Shaping a minibinder against a GNAT family acetyltransferase

This site on a GNAT family acetyltransferase from Erysipelotrichaceae mixes greasy strand residues and tyrosine rings with charged side chains. A binder has to cover the nonpolar surface without leaving buried polar groups short of partners. The structures and binding effects described here were all computed, not measured.

Target sequence: MKVMDWLFRREVLTDQEIDLIKVMEVKKEAGRNDVPSVVFEIREHGKHAAVGRCDLRMGMNEELYYAGQIGYTVYPMYRGHHYALKACRLLFQLAKQKYGMNSLIITCNPDNLPSRRTLEALGGELKAIVDVPKEHYLYQYGDVQKCIFEYHL

Starting binder, 67 residues: MVSARELVREVLRHLRENGDYAKAAELFLESGASYHHFFDFLSFAYRRGDEELEELVERAFERARRR

A model of the two together, with the target as the first chain:
């Protein structure tokens, strides 16, 4: 493992309202249908309690078109504080500045109004509402449609 | 290859025993599944209000930070 890989696992991103604490990096490996990814815990700035998680998936494939290139979950007791919105803004900066990404796809279920409001507030363009293919793992979880939002960084 | 249900039990047992999200994710990946499957599975559990899973994940993050 390179020293730089180790240091990036400890990286903290902050907007002085929240901290993103890196938990792990995932490298692309042959035999998996994935892309390199980085995973963060979301915390209020300067506090120890986790309020959620997020990740950045650095690439695209047929699964990620429906799953999106950013995932986030805010734990139930911490919802209503715009933590997902703030986390996504930090991830946009990371994607552009460190990883040279110029665009992102983020998705949500059409009936997930809080997530939909977050994606709209981020300035995303709703490109489509699409059916999830029945063979897709998200369909098996009960996600039958996705709103596809596109972002230019 | 184990079933998806057995894989979930294995991952949750490991989180419970080690309290280490990164290690649990690595074990999930060793099954041949893609990483975003693991993240999205846990997000699905949170949307359903699976309180036991939420607590396990939170504890794993807390233990990882203290190491």
């Amino acid at each position: 493992m390179k020293v730089m890989d180790w240091l990036f696992r400890r990286e903290v991103l902050t907007d002085q309202e929240i901290d993103l604490i890196k938990v792990m990096e995932v490298k692309k490996e042959a035999g998996r249908n994935d892309v390199p990814s980085v995973v963060f815990e979301i915390r209020e700035h300067g506090k120890h309690a986790a309020v959620g998680r997020c990740d950045l998936r650095m690439g695209m494939n047929e699964e990620l078109y429906y799953a999106g290139q950013i995932g986030y979950t805010v734990y139930p007791m911490y919802r209503g504080h715009h933590y997902a919105l703030k986390a996504c803004r930090l991830l946009f900066q990371l994607a552009k500045q460190k990883y040279g990404m110029n665009s992102l796809i983020i998705t949500c279920n059409p009936d997930n109004l809080p997530s939909r409001r977050t994606l709209e507030a981020l300035g995303g363009e709703l490109k489509a509402i699409v059916d999830v293919p029945k063979e897709h793992y998200l369909y098996q979880y009960g996600d039958v449609q996705k709103c596809i939002f596109e972002y230019h960084l | 290859m184990v079933s998806a249900r057995e894989l979930v039990r294995e991952v949750l047992r490991h989180l419970r025993e080690n309290g280490d999200y990164a290690k649990a994710a690595e074990l999930f990946l060793e099954s041949g599944a893609s990483y975003h499957h693991f993240f999205d599975f846990l997000s699905f559990a949170y949307r359903r209000g699976d309180e036991e899973l939420e607590e396990l994940v939170e504890r794993a993050f807390e233990r990882a930070r203290r190491r």

Each round mutated the incumbent, meaning the best binder so far, and was compared with it.

1. The first round changed Phe44 to Leu, Glu54 to Asp and Phe61 to His. Phe44, on binder helix 3, had rested on target Tyr141. On helix 4, Glu54 had grazed target Pro76, and Phe61 had lain against target Val23, Glu41 and Arg53. Predicted binding was essentially unchanged, so the starting design stayed. Leu44 still met Tyr141, while Asp54 and His61 had no steady partners and binder Leu42 left Arg53. Those contacts may have been dispensable, although combined mutations can mask one another.

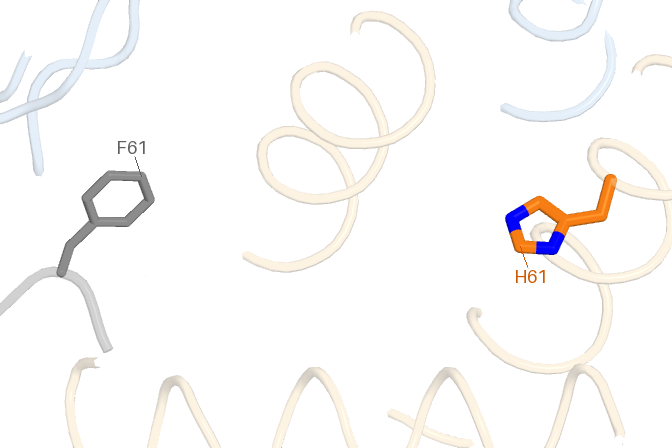
Phe61 to His, with the old binder laid onto the new pose; close-ups show old side chains in gray, new ones in orange and target residues in blue, though none is near enough here. Here and below, any dashes link polar atoms that lie close in one sampled model; the text goes by what most predictions agree on, which may be fewer bonds.

2. Tyr35, at the start of helix 3, had covered target Met24, Val26 and Val39, and was changed to Gln. Predicted binding was stronger, and this became the incumbent. Gln35 kept both valine contacts and hydrogen-bonded to target Ser37 and Asp55. The pose shifted, bringing binder Arg5 against target Gln140. A slim side chain with an amide tip probably suited this partly polar patch better than a ring did.

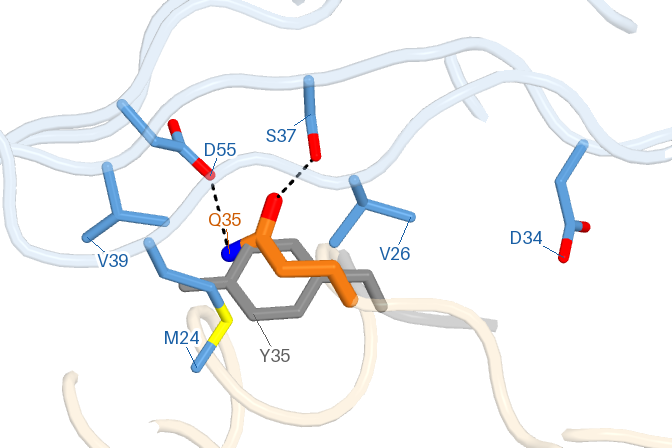
Tyr35 to Gln, with target Met24, Val26, Asp34, Ser37, Val39 and Asp55.

3. Next came Arg5 to Lys, Ser34 to Asp and Phe41 to Trp. Arg5, on helix 1, had touched target Glu135 and Gln140. Ser34, in a loop, had hydrogen-bonded to target Asp34, and Phe41, on helix 3, had leaned on target Tyr141. The predicted loss was large, and the set was dropped. No reliable pose emerged. Repulsion between the two aspartates or crowding by tryptophan could have been responsible, but neither was tested alone.

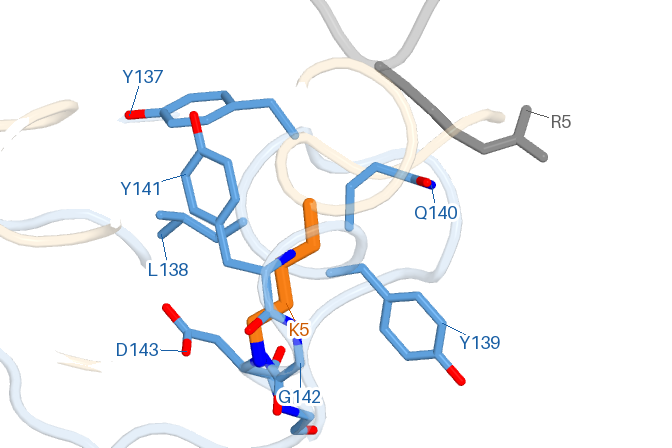
Arg5 to Lys, laid onto the earlier pose, with target Tyr137 through Val144.

4. His36 to Ser altered a helix 3 residue that had hydrogen-bonded to target Glu63 and nestled against target Arg57, Leu64 and Tyr137. This variant was expected to be a much weaker binder and was discarded. It could not be placed confidently on the target. In this background, the ring and its hydrogen bond apparently gave support that serine could not replace.

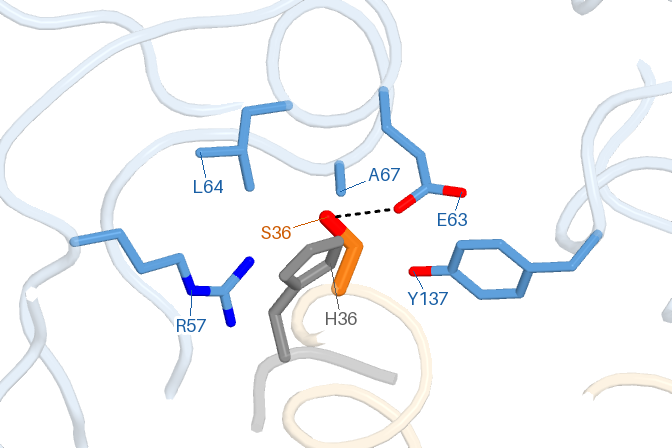
His36 to Ser, with target Arg57, Glu63, Leu64, Ala67 and Tyr137.

5. This round combined Arg5 to Ser, Ala33 to Leu and Ser43 to Ile. Arg5 had lain along target Glu135 and Gln140, loop residue Ala33 had brushed target Arg32, and Ser43 on helix 3 had hydrogen-bonded to target Thr73. The predicted effect was positive, and all three were kept. Ser5 hydrogen-bonded to Gln140 and the Glu135 backbone, Ile43 settled against target Tyr72, and Leu33 remained peripheral. Binder Leu12 also reached Gln140. A closer approach by helix 1 or added nonpolar burial may have helped, but the credit belonged to the set.

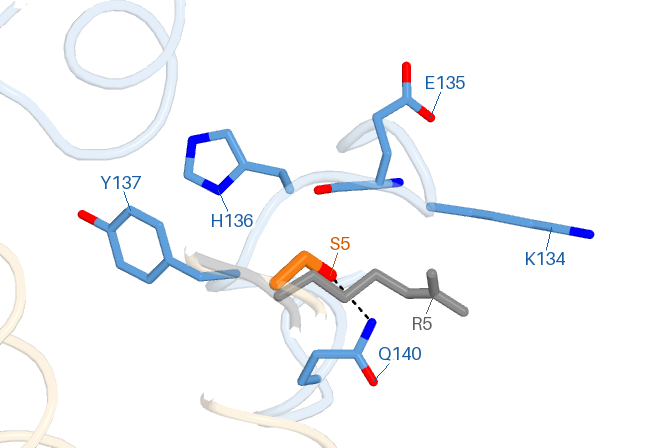
Arg5 to Ser, with target Lys134, Glu135, His136, Tyr137 and Gln140.

6. Phe44, still resting on target Tyr141, was replaced by Gly. Predicted binding was reduced, and the incumbent stood. Gly44 had no steady contact, binder Arg47 lost its hydrogen bond to the Tyr141 backbone, and binder Leu12 left target Gln140. Removing the side chain probably uncovered the tyrosine, and glycine may also have loosened the helix.

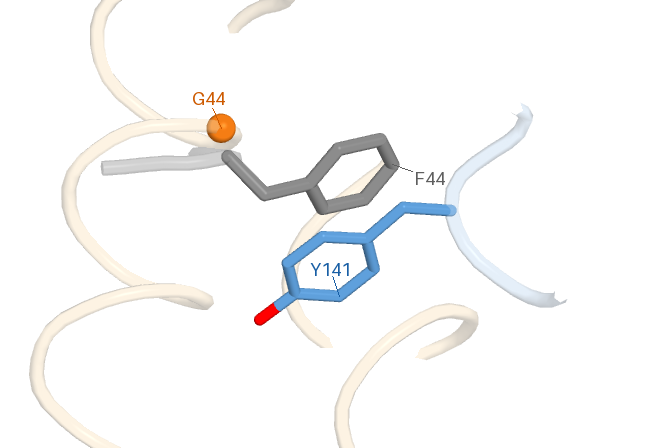
Phe44 to Gly, with target Tyr141.

7. Leu33 to Phe, Asp40 to Glu and Leu42 to Tyr were made together. Leu33 had only skimmed target Arg32. On helix 3, Leu42 had touched target Arg53, while Asp40 had formed a salt bridge with target Arg57, hydrogen-bonded to target Tyr137 and contacted Leu138 beside it. Predicted binding was far weaker, so none was retained. The modelled pose was uncertain. Glutamate keeps the charge but reaches farther, which might have upset that network, though either new ring could also have interfered.

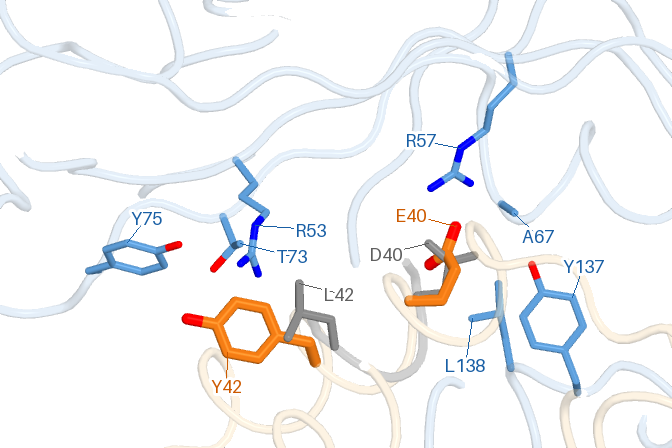
Asp40 to Glu and Leu42 to Tyr, laid onto the earlier pose, with target Arg53, Arg57, Ala67, Thr73, Tyr75, Tyr137 and Leu138.

8. The mutations were Leu7 to Ile, His36 to Ser and Phe44 to Tyr. Leu7, on helix 1, had made no steady target contact. His36 still engaged target Arg57, Glu63, Leu64 and Tyr137, and Phe44 still met target Tyr141. The result was a predicted gain and a new incumbent. Ile7 stayed off the target, Ser36 touched only Arg57, and Tyr44 remained on Tyr141. Binder Leu12 also reached that tyrosine, and binder Ile43 met target Gly71. Given round 4, the cost of losing His36 evidently depended on context. The round 5 mutations or the two companions here may have compensated, so serine itself was not shown to help.

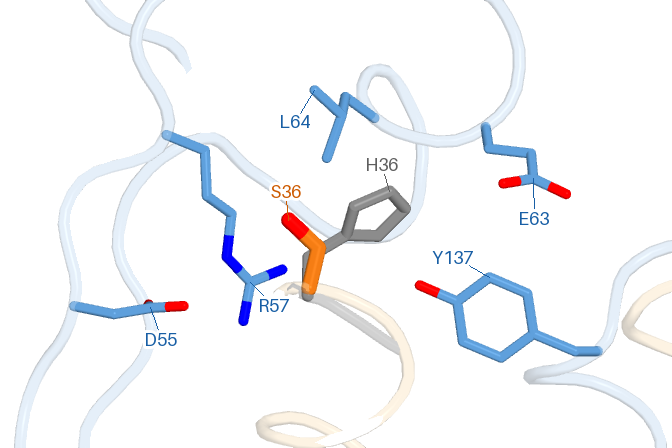
His36 to Ser, with target Asp55, Arg57, Glu63, Leu64 and Tyr137.

9. Helix 3 received Gln35 to Thr, His37 to Phe and Asp40 to Asn. Gln35 had hydrogen-bonded to target Ser37 and Asp55, His37 to target Glu63, and Asp40 to target Tyr137, alongside its salt bridge with target Arg57. A large predicted loss ruled the variant out. No dependable pose was found. Threonine is shorter, phenylalanine lacks hydrogen-bonding groups and asparagine is uncharged, so several polar links were probably disrupted at once.

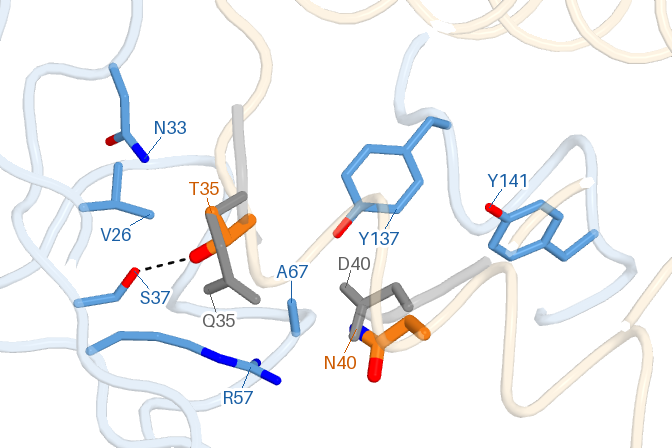
Gln35 to Thr and Asp40 to Asn, with target Val26, Asn33, Ser37, Arg57, Ala67, Tyr137 and Tyr141.

10. Val57, on helix 4 with no steady target contact, was changed to Ala. Predicted binding was improved, and the mutation was carried forward. Ala57 made no steady contact either, but binder Ala64 now touched target Met24, while binder Val8 left target Tyr137. The effect was presumably indirect: alanine favors helices, and its smaller size may have let helix 4 settle differently.

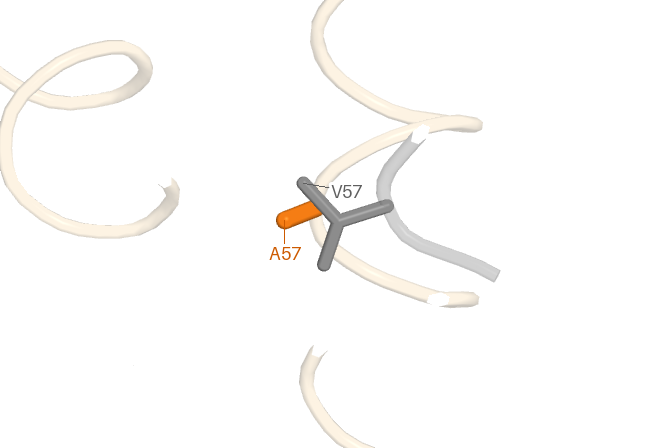
Val57 to Ala, with no target residue close enough to draw.

11. Ser31, a loop residue without a steady target partner, became Gln. The predicted effect was negative, and Ser31 stayed. Gln31 found no partner either. On binder helix 4, Ala64 lost target Met24 to Arg65, and Phe61 left target Val23. The loop may have influenced how that helix sat, but the contacts gave no direct explanation.

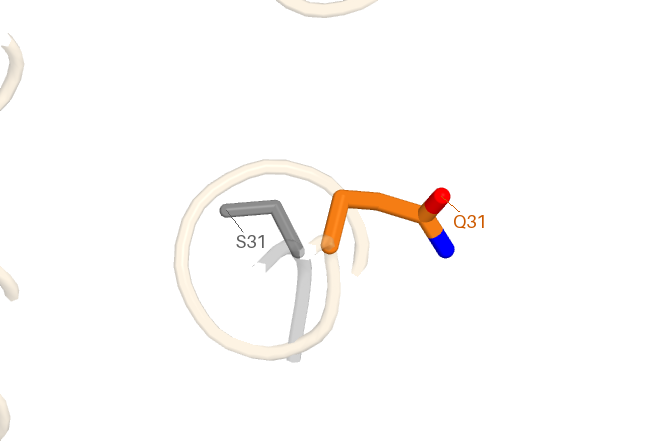
Ser31 to Gln, with no target residue within drawing range.

12. Arg9 to Gly removed a helix 1 side chain that had lain against target Gln140. Predicted binding was about the same, and the incumbent remained. Gly9 scarcely reached Gln140, and binder Ser5 lost its contacts with target His136. These interactions seemed to contribute little.

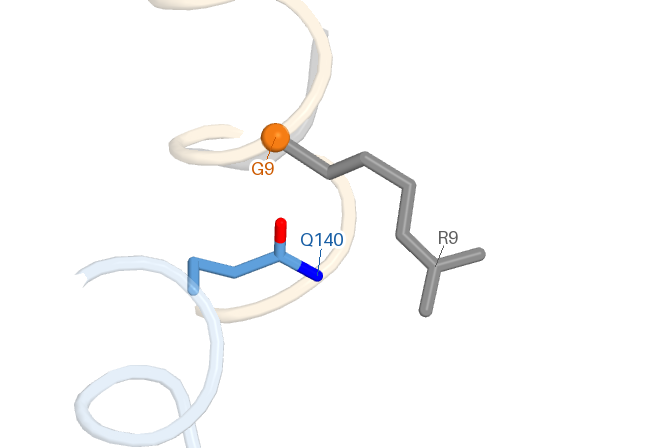
Arg9 to Gly, with target Gln140.

13. Ser34, by now touching target Asp34 without a hydrogen bond, was changed to Ala. There was no clear predicted gain or loss, so serine was retained. Ala34 made the same contact, suggesting that the hydroxyl was unnecessary at this stage.

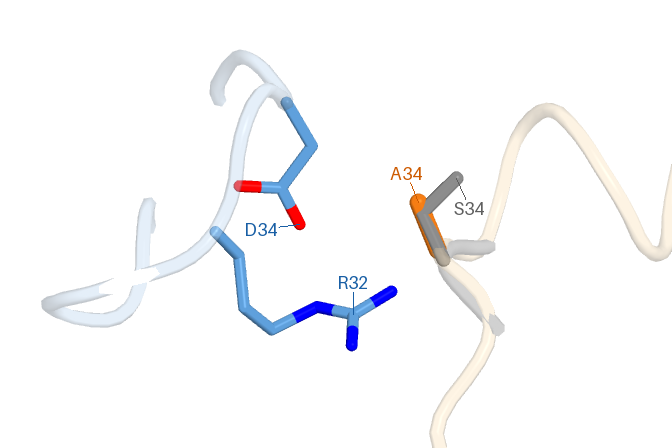
Ser34 to Ala, with target Arg32 and Asp34.

14. Val8 to Ile enlarged a helix 1 residue seated against target Gln140 and Tyr141. The predicted effect was neutral, and Val8 stayed. Ile8 kept the same partners, so the extra carbon apparently fitted without burying much useful surface.

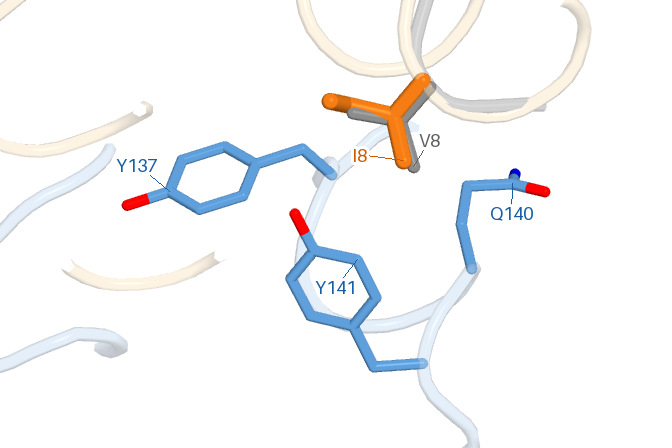
Val8 to Ile, with target Tyr137, Gln140 and Tyr141.

15. Glu54, on helix 4 and now without a steady target contact, was replaced by Ile. Predicted binding held level, leaving the incumbent in place. Ile54 also stayed clear of the target. As with aspartate in round 1, this position seemed to matter little to the interface.

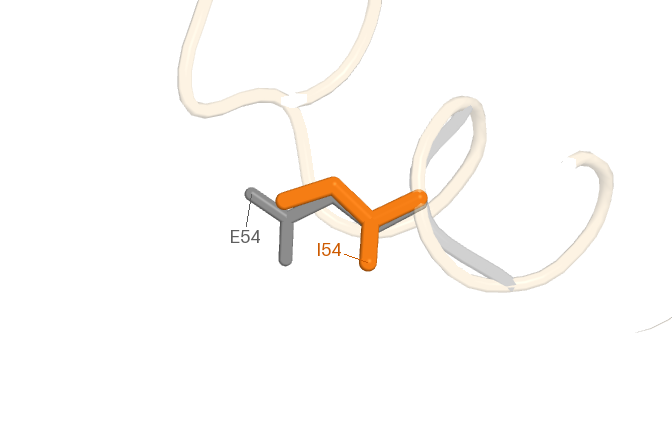
Glu54 to Ile, with no target residue nearby to draw.

16. Tyr44, which had been resting against target Tyr141, was changed to Met. The variant was expected to be a much weaker binder and was not kept. Met44 still touched Tyr141, and binder His37 and Asp40 gained contacts with it, but binder Ser5 lost target His136 and Tyr137. A flexible chain may have supported this region less well than a ring. Leucine had been tolerated in round 1, however, so aromaticity alone did not explain the size of the loss.

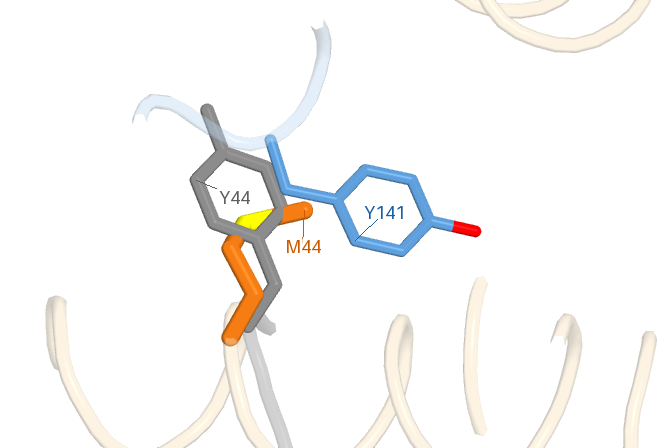
Tyr44 to Met, with target Tyr141.

The best design was the incumbent from round 10, with far stronger predicted binding than the start and a confidently modelled interface. It carried Arg5 to Ser, Leu7 to Ile, Ala33 to Leu, Tyr35 to Gln, His36 to Ser, Ser43 to Ile, Phe44 to Tyr and Val57 to Ala.

Final binder: MVSASEIVREVLRHLRENGDYAKAAELFLESGLSQSHFFDFLIYAYRRGDEELEELAERAFERARRR

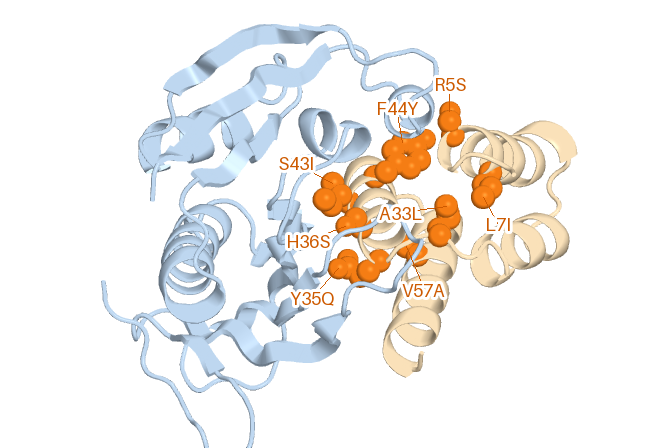
The final complex, with the target in pale blue, the binder in pale orange and side chains that differ from the start as orange spheres.

For this target, the predictions favored an interface built on binder helix 3. Position 35 did better with glutamine, reaching target Ser37 and Asp55, than with tyrosine. Position 44 favored a substantial side chain against target Tyr141, with tyrosine in the best design. His37 paired with target Glu63 and Asp40 with target Arg57 and Tyr137, though neither binder residue was mutated alone. Nonpolar Phe39, never varied, and Ile43 covered the strand around target Gly71 and Tyr72. On helix 1, a small polar Ser5 and aliphatic Val8 and Leu12 met the target stretch from Glu135 to Tyr141. Away from the contact surface, alanine was preferred over valine at binder position 57.

The predictions argued against glycine or methionine at binder position 44, glutamine at 31, and changing the polar trio at 35, 37 and 40 together. Serine at 36 fared well only alongside other mutations. Positions 8, 9, 34 and 54 tolerated the single substitutions tried, but offered no predicted gain.